# A nanobody against an acidic face of a DUF3237 protein

## The starting design and its footprint

The target is a bacterial DUF3237 domain-containing protein: MLEPADFVDVVDHPYFPLAVGSRWVYEGEDDGEVERVEVVVTGRRREILGISATVVRDTVYVDGELAEDTFDWFAQDRDGNVWYLGEDTREFENGVAVSAAGAWEAGIDGAKPGIVMLAEPASGDAYRQELYEGEAEDMARVVDVAAERTVPTGTYQDVLVTEDWNPLDPDVFEEKWYAAGVGLIGERKLTGGKGRVELIEFTAGG

The starting binder is a nanobody: DVQLQASGGGSVQAGGSLRLSCVASQNLKYFKSLGWYRQVPGSQRERVALITKSGTSYAGSVEGRFTISRDNAKNSIYLQMNNLKPEDSAVYYCRARRRHAYWGQGTQVTVSS

Every structure and outcome here is a computed prediction, with no affinity measurement behind it. Numbering runs sequentially along each chain rather than by an antibody scheme, and residues belong to the binder unless marked as the target's.

The nanobody sits on strands and loops rich in carboxylates. In CDR1, Tyr30 lies against target Glu93 and Val98, while Lys32 pairs with target Glu33. CDR3 reaches target Asp31, Glu35, Glu68 and Glu91. Framework residues Tyr37, Arg47 and Trp103 join Arg95 of CDR3 at the target's Asp169–Asp171 loop. Each variant is built on the best design so far, the incumbent, and compared with it.

## The middle of CDR3

With alanine in place of Arg97 and glutamine in place of Arg98, predicted binding is on par with the incumbent. Arg97 forms a salt bridge with target Asp31 but sits near the like charge of target Lys189, and Arg98 only grazes target Glu91. Neither replacement makes a lasting contact. Losing an attraction and a repulsion together may cancel out, and neither edit is kept.

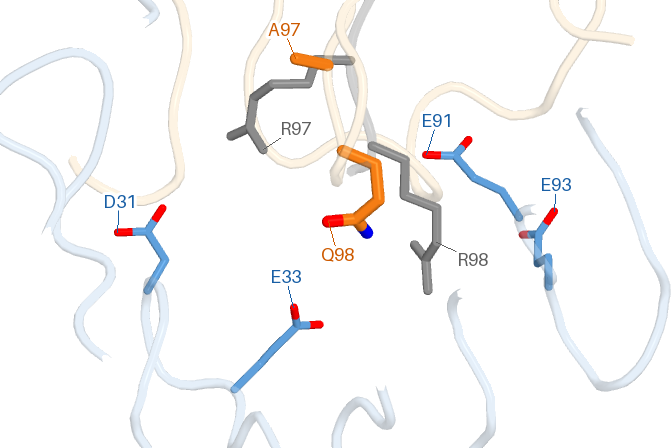
Ala97 and Gln98 near target Asp31, Glu33, Glu91 and Glu93, with old side chains gray, new ones orange and target residues blue. Here and below, any dashes link polar atoms that lie close in one sampled model; the text goes by what most predictions agree on, which may be fewer bonds.

With glutamate in place of Arg97, interaction is predicted to be favoured. Repulsion from target Lys189 becomes a salt bridge, which plausibly outweighs the lost pairing with target Asp31. Elsewhere, Arg98 gains a hydrogen bond to the backbone of target Phe92, and Lys32 lets go of target Glu33. Even an acidic surface can locally suit an acid. Glu97 joins the incumbent.

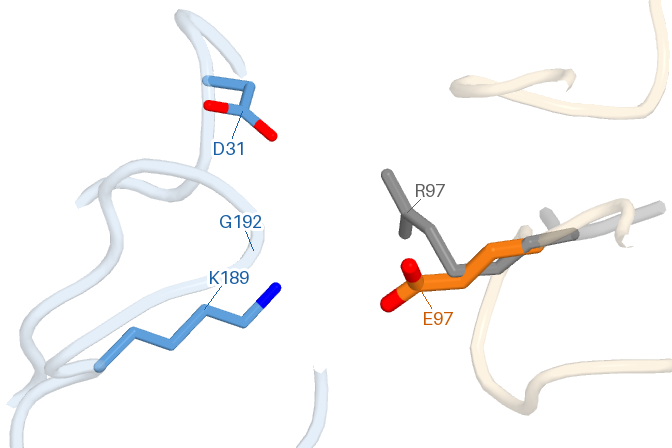
Glutamate in place of Arg97, with target Asp31, Lys189 and Gly192.

Leucine in place of Arg98 gives a computed loss in binding. Leucine rests against target Glu91 but cannot donate the hydrogen bond to target Phe92, and Tyr30 shifts away from target Glu91 and Val98. A purely nonpolar side chain seems a poor match for these polar surroundings, so Arg98 stays.

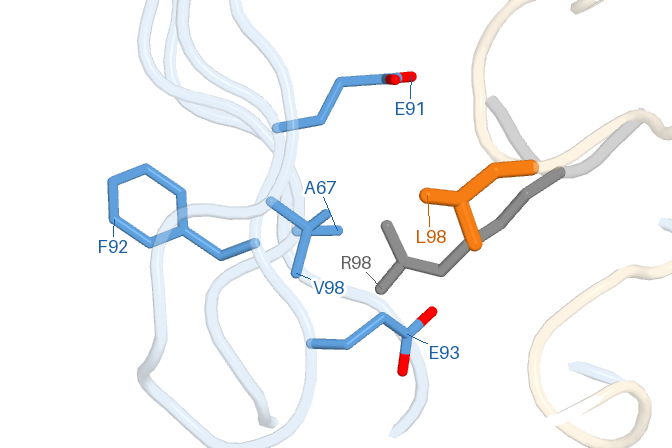
Leucine in place of Arg98, with target Glu91, Phe92 and Glu93.

## CDR1, CDR2 and their CDR3 neighbours

With arginine in place of Lys53 in CDR2 and tyrosine in place of Glu97, the binder is predicted to be looser. Arg53 turns a glancing contact into a hydrogen bond to the backbone of target Asp31, but Tyr97 merely brushes target Asp30 and Lys189. The lost salt bridge to target Lys189 is a plausible cost, though the edits cannot be separated. Both are dropped.

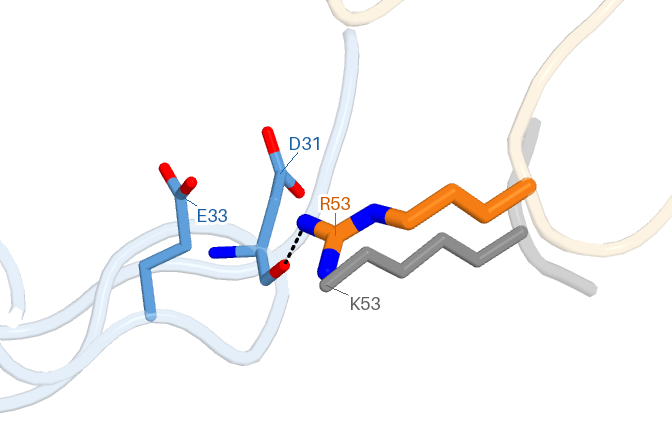
Arginine in place of Lys53, with target Asp31 and Glu33.

Under asparagine in place of both Tyr30 and Lys53, modelled interaction is disfavoured. The tyrosine spans target Glu91, Glu93 and Val98, whereas the shorter Asn30 reaches only target Glu93. Asn53 loses even the lysine's light touch on target Asp31 and Glu33. Reduced reach at either position could be responsible, and the incumbent stands.

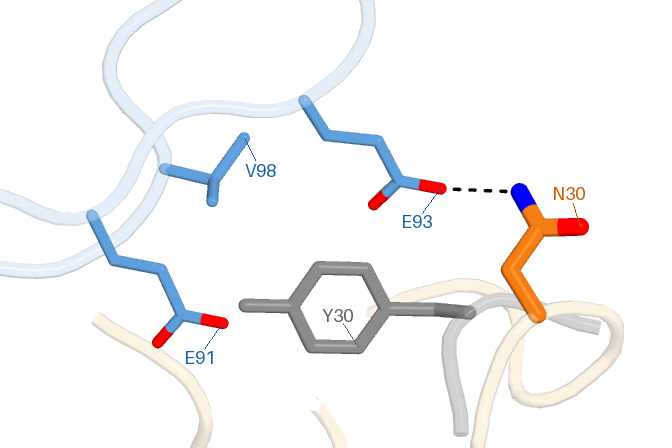
Asparagine in place of Tyr30, with target Glu91, Glu93 and Val98.

Arginine in place of Lys32, together with serine in place of Arg99, gives a predicted gain. Lys32 pairs with target Asp30, while the broader guanidinium of Arg32 also engages target Glu33 and Glu35. Ser99 gives up the arginine's salt bridges to target Glu35 and Glu68, but fits against target Glu68 and Glu91, bonding to the latter through its backbone. CDR1 thus takes over target Glu35 from CDR3. Both edits are carried forward, with neither credited alone.

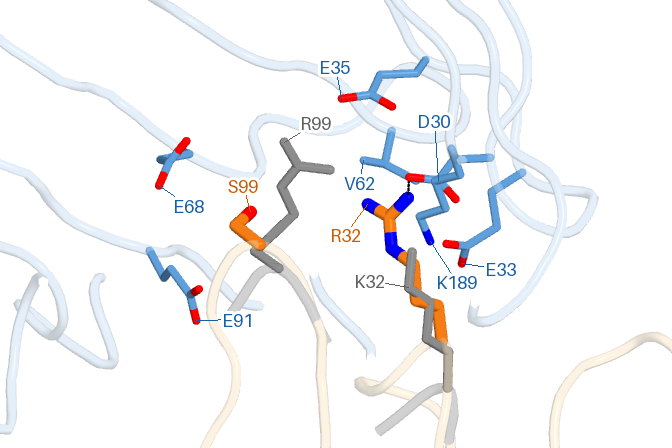
Arg32 and Ser99, with target Asp30, Glu33, Glu35, Glu68 and Glu91.

Lysine in place of Arg98 is expected to loosen binding. In this incumbent, Arg98 pairs with target Glu33 and lies on target Val62; the lysine pairs instead with target Glu91 and Glu93. Meanwhile, Tyr30 loses its hydrogen bond to target Glu91, and His100 its bond to target Glu68. Keeping the charge appears insufficient when neighbouring contacts rearrange, and the arginine remains.

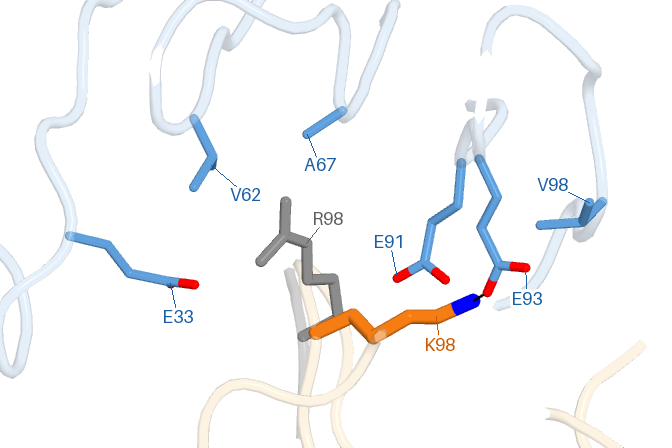
Lysine in place of Arg98, with target Glu33, Val62, Glu91 and Glu93.

## The two ends of CDR3

With lysine in place of Arg95, computed interaction is favoured. Both side chains form salt bridges with target Asp169 and Asp171, and lysine actually packs less against them, so the local contacts do not explain the result. Farther away, Lys53 gains a salt bridge to target Asp63 and Arg98 settles against target Glu91, suggesting a shift in how the binder sits. Lys95 is kept.

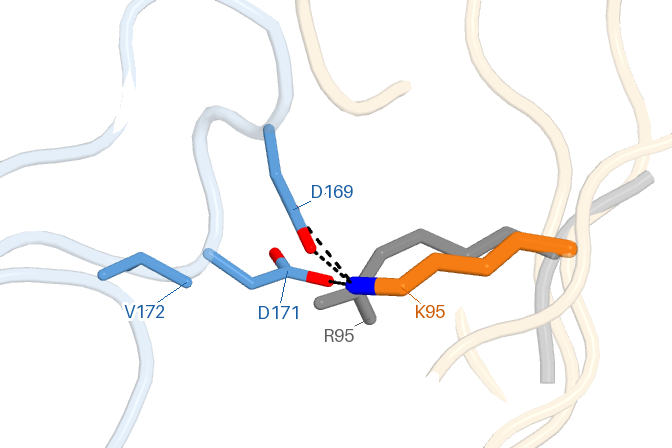
Lysine in place of Arg95, with target Asp169, Asp171 and Val172.

Alanine in place of Thr56 in CDR2, with arginine in place of Tyr102, gives predicted parity. Position 56 stays clear of the target with either residue. Tyr102 hydrogen-bonds to target Glu91 and Ser99 and packs against target Glu91 and Ala101. Arg102 keeps the bond to target Ser99 and trades the packing for a salt bridge to target Glu91, apparently an even exchange. The incumbent is unchanged.

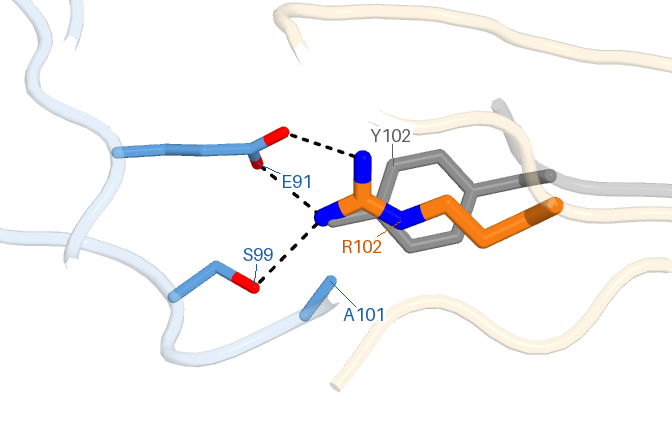
Arginine in place of Tyr102 in the Ala56 variant, with target Glu91, Ser99 and Ala101.

With lysine in place of Tyr30 and arginine in place of Tyr102, the model predicts a looser binder. Lys30 gains a salt bridge to target Glu93 but loses the ring's contact with target Asn94. Arg102 pairs with target Glu91 without bonding to target Ser99, and Arg98 loses its hold on target Glu91. The added cations may compete for carboxylates already in use. Neither is retained.

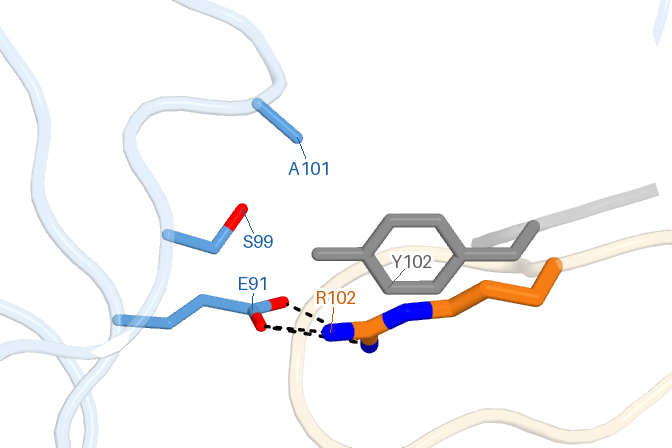
Arginine in place of Tyr102 in the Lys30 variant, with target Glu91, Ser99 and Ala101.

Under arginine in place of Tyr102 alone, predicted interaction is essentially unaffected. Ring packing again gives way to a salt bridge with target Glu91, while the bond to target Ser99 survives. This isolates the edit as roughly neutral and points to Lys30, alone or in combination, as the source of the preceding loss. Tyr102 stays.

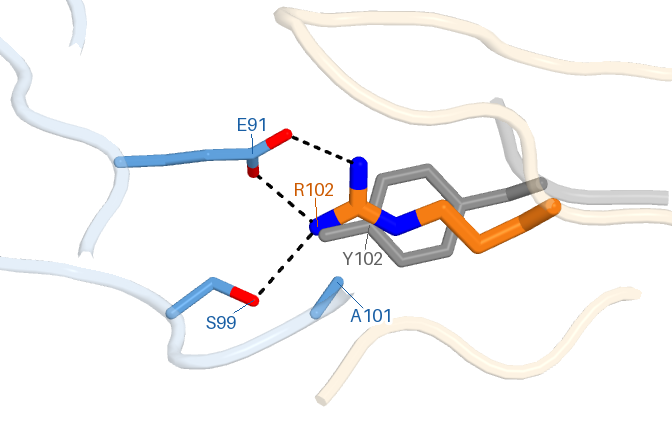
Arginine in place of Tyr102 alone, with target Glu91, Ser99 and Ala101.

## CDR2 and the CDR3 tip

Histidine in place of Lys53, with tryptophan in place of Ser99, gives a modelled loss. Lys53 now lies on target Glu33 and pairs with target Asp63, and histidine does neither. Trp99 packs against target Val62, Ala67 and Glu91, but forfeits the serine's hydrogen bonds to target Glu91 and the backbone of target Ala67. The extra bulk seems not to repay the lost polar contacts, though either edit could dominate. Both are discarded.

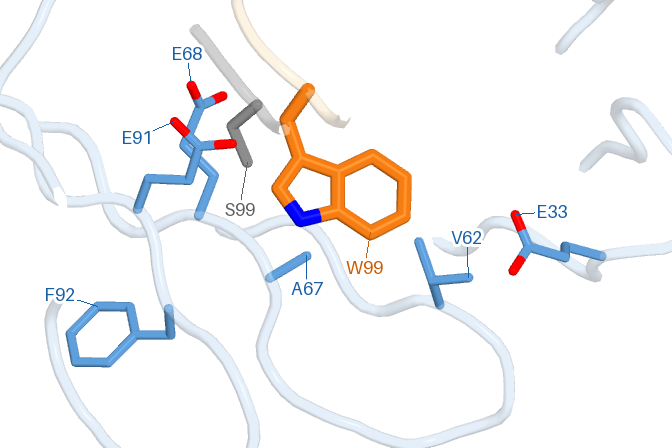
Tryptophan in place of Ser99, with target Val62, Ala67, Glu68 and Glu91.

With lysine in place of Ser54, binding is predicted to be looser. The serine hydrogen-bonds to the backbone of target Asp31, whereas lysine only leans on that residue and finds no salt bridge. A positive charge without a partner probably cannot replace a well-placed hydrogen bond. Ser54 remains.

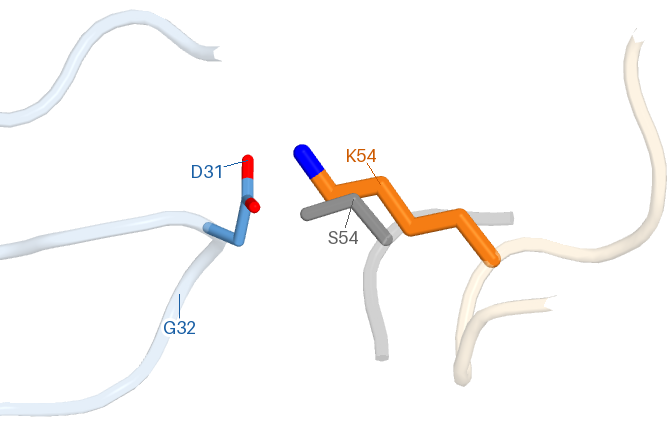
Lysine in place of Ser54, with target Asp31 and Gly32.

Under isoleucine in place of Lys53, interaction is predicted to be strongly disfavoured. The branched, uncharged side chain abandons target Glu33 and Asp63 and scarcely reaches target Asp31. Arg32 also loses its salt bridge to target Glu35. This single edit suggests that the lysine's reach and charge help seat this side of the interface, and Lys53 stays.

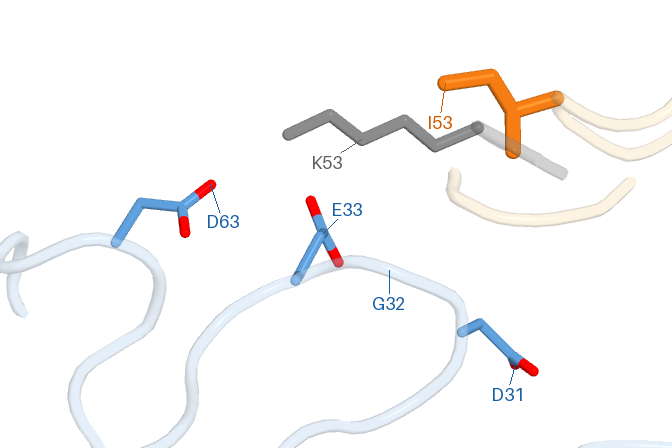
Isoleucine in place of Lys53, with target Asp31, Glu33 and Asp63.

Threonine in place of Arg98, with glutamate in place of Ser99, gives a large predicted loss. Arg98 now pairs with target Glu91 and Glu93 and packs on target Val98; threonine manages only a hydrogen bond to target Glu91. Glu99 loses the bond to target Ala67 and brings negative charge close to target Glu35 and Glu68. Lost attraction and new repulsion probably compound each other, and neither edit is kept.

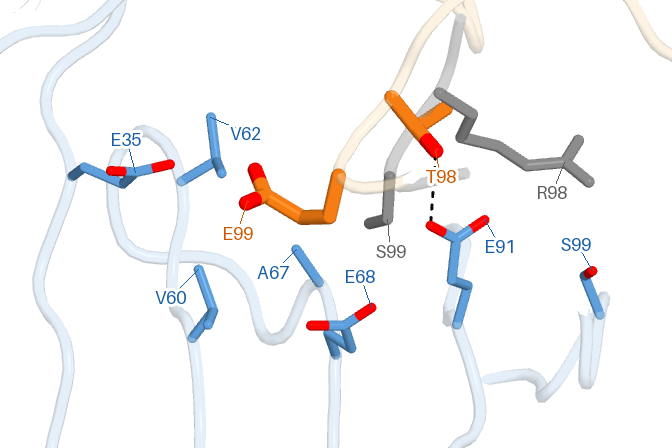
Thr98 and Glu99, with target Glu35, Ala67, Glu68 and Glu91.

## The interface as a whole

The best design overall carries Arg32, Lys95, Glu97 and Ser99. It is predicted to bind far better than the start, with a confidently modelled interface.

Its sequence is: DVQLQASGGGSVQAGGSLRLSCVASQNLKYFRSLGWYRQVPGSQRERVALITKSGTSYAGSVEGRFTISRDNAKNSIYLQMNNLKPEDSAVYYCKAERSHAYWGQGTQVTVSS

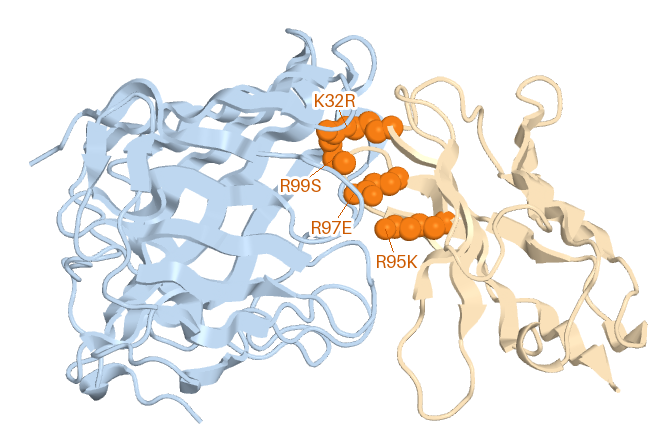
The final complex, with the target pale blue, the binder pale orange and side chains that differ from the start as orange spheres.

The predictions favour long cations placed at particular target carboxylates: Arg32 at Glu33 and Glu35, Lys53 at Asp63, Lys95 at Asp169 and Asp171, and Arg98 at Glu91 and Glu93. Lysine and arginine are not interchangeable, with lysine preferred at 95 and arginine at 98. Glutamate is favoured over arginine at 97, although in the final model it no longer pairs with target Lys189 and lies near target Asp171, leaving its role uncertain.

Small hydrogen-bonding residues suit 54 and 99, beside the target's backbone. Tyrosine suits 30, while 102 accepts tyrosine or arginine. Tyr37, Arg47 and Trp103 cover the target's Asp169–Asp171 loop, though no variant tests them. The predictions argue against nonpolar replacements at 53 or 98 and, less directly, against bulk or negative charge at 99. They give no support to adding positive charge simply because the target is acidic.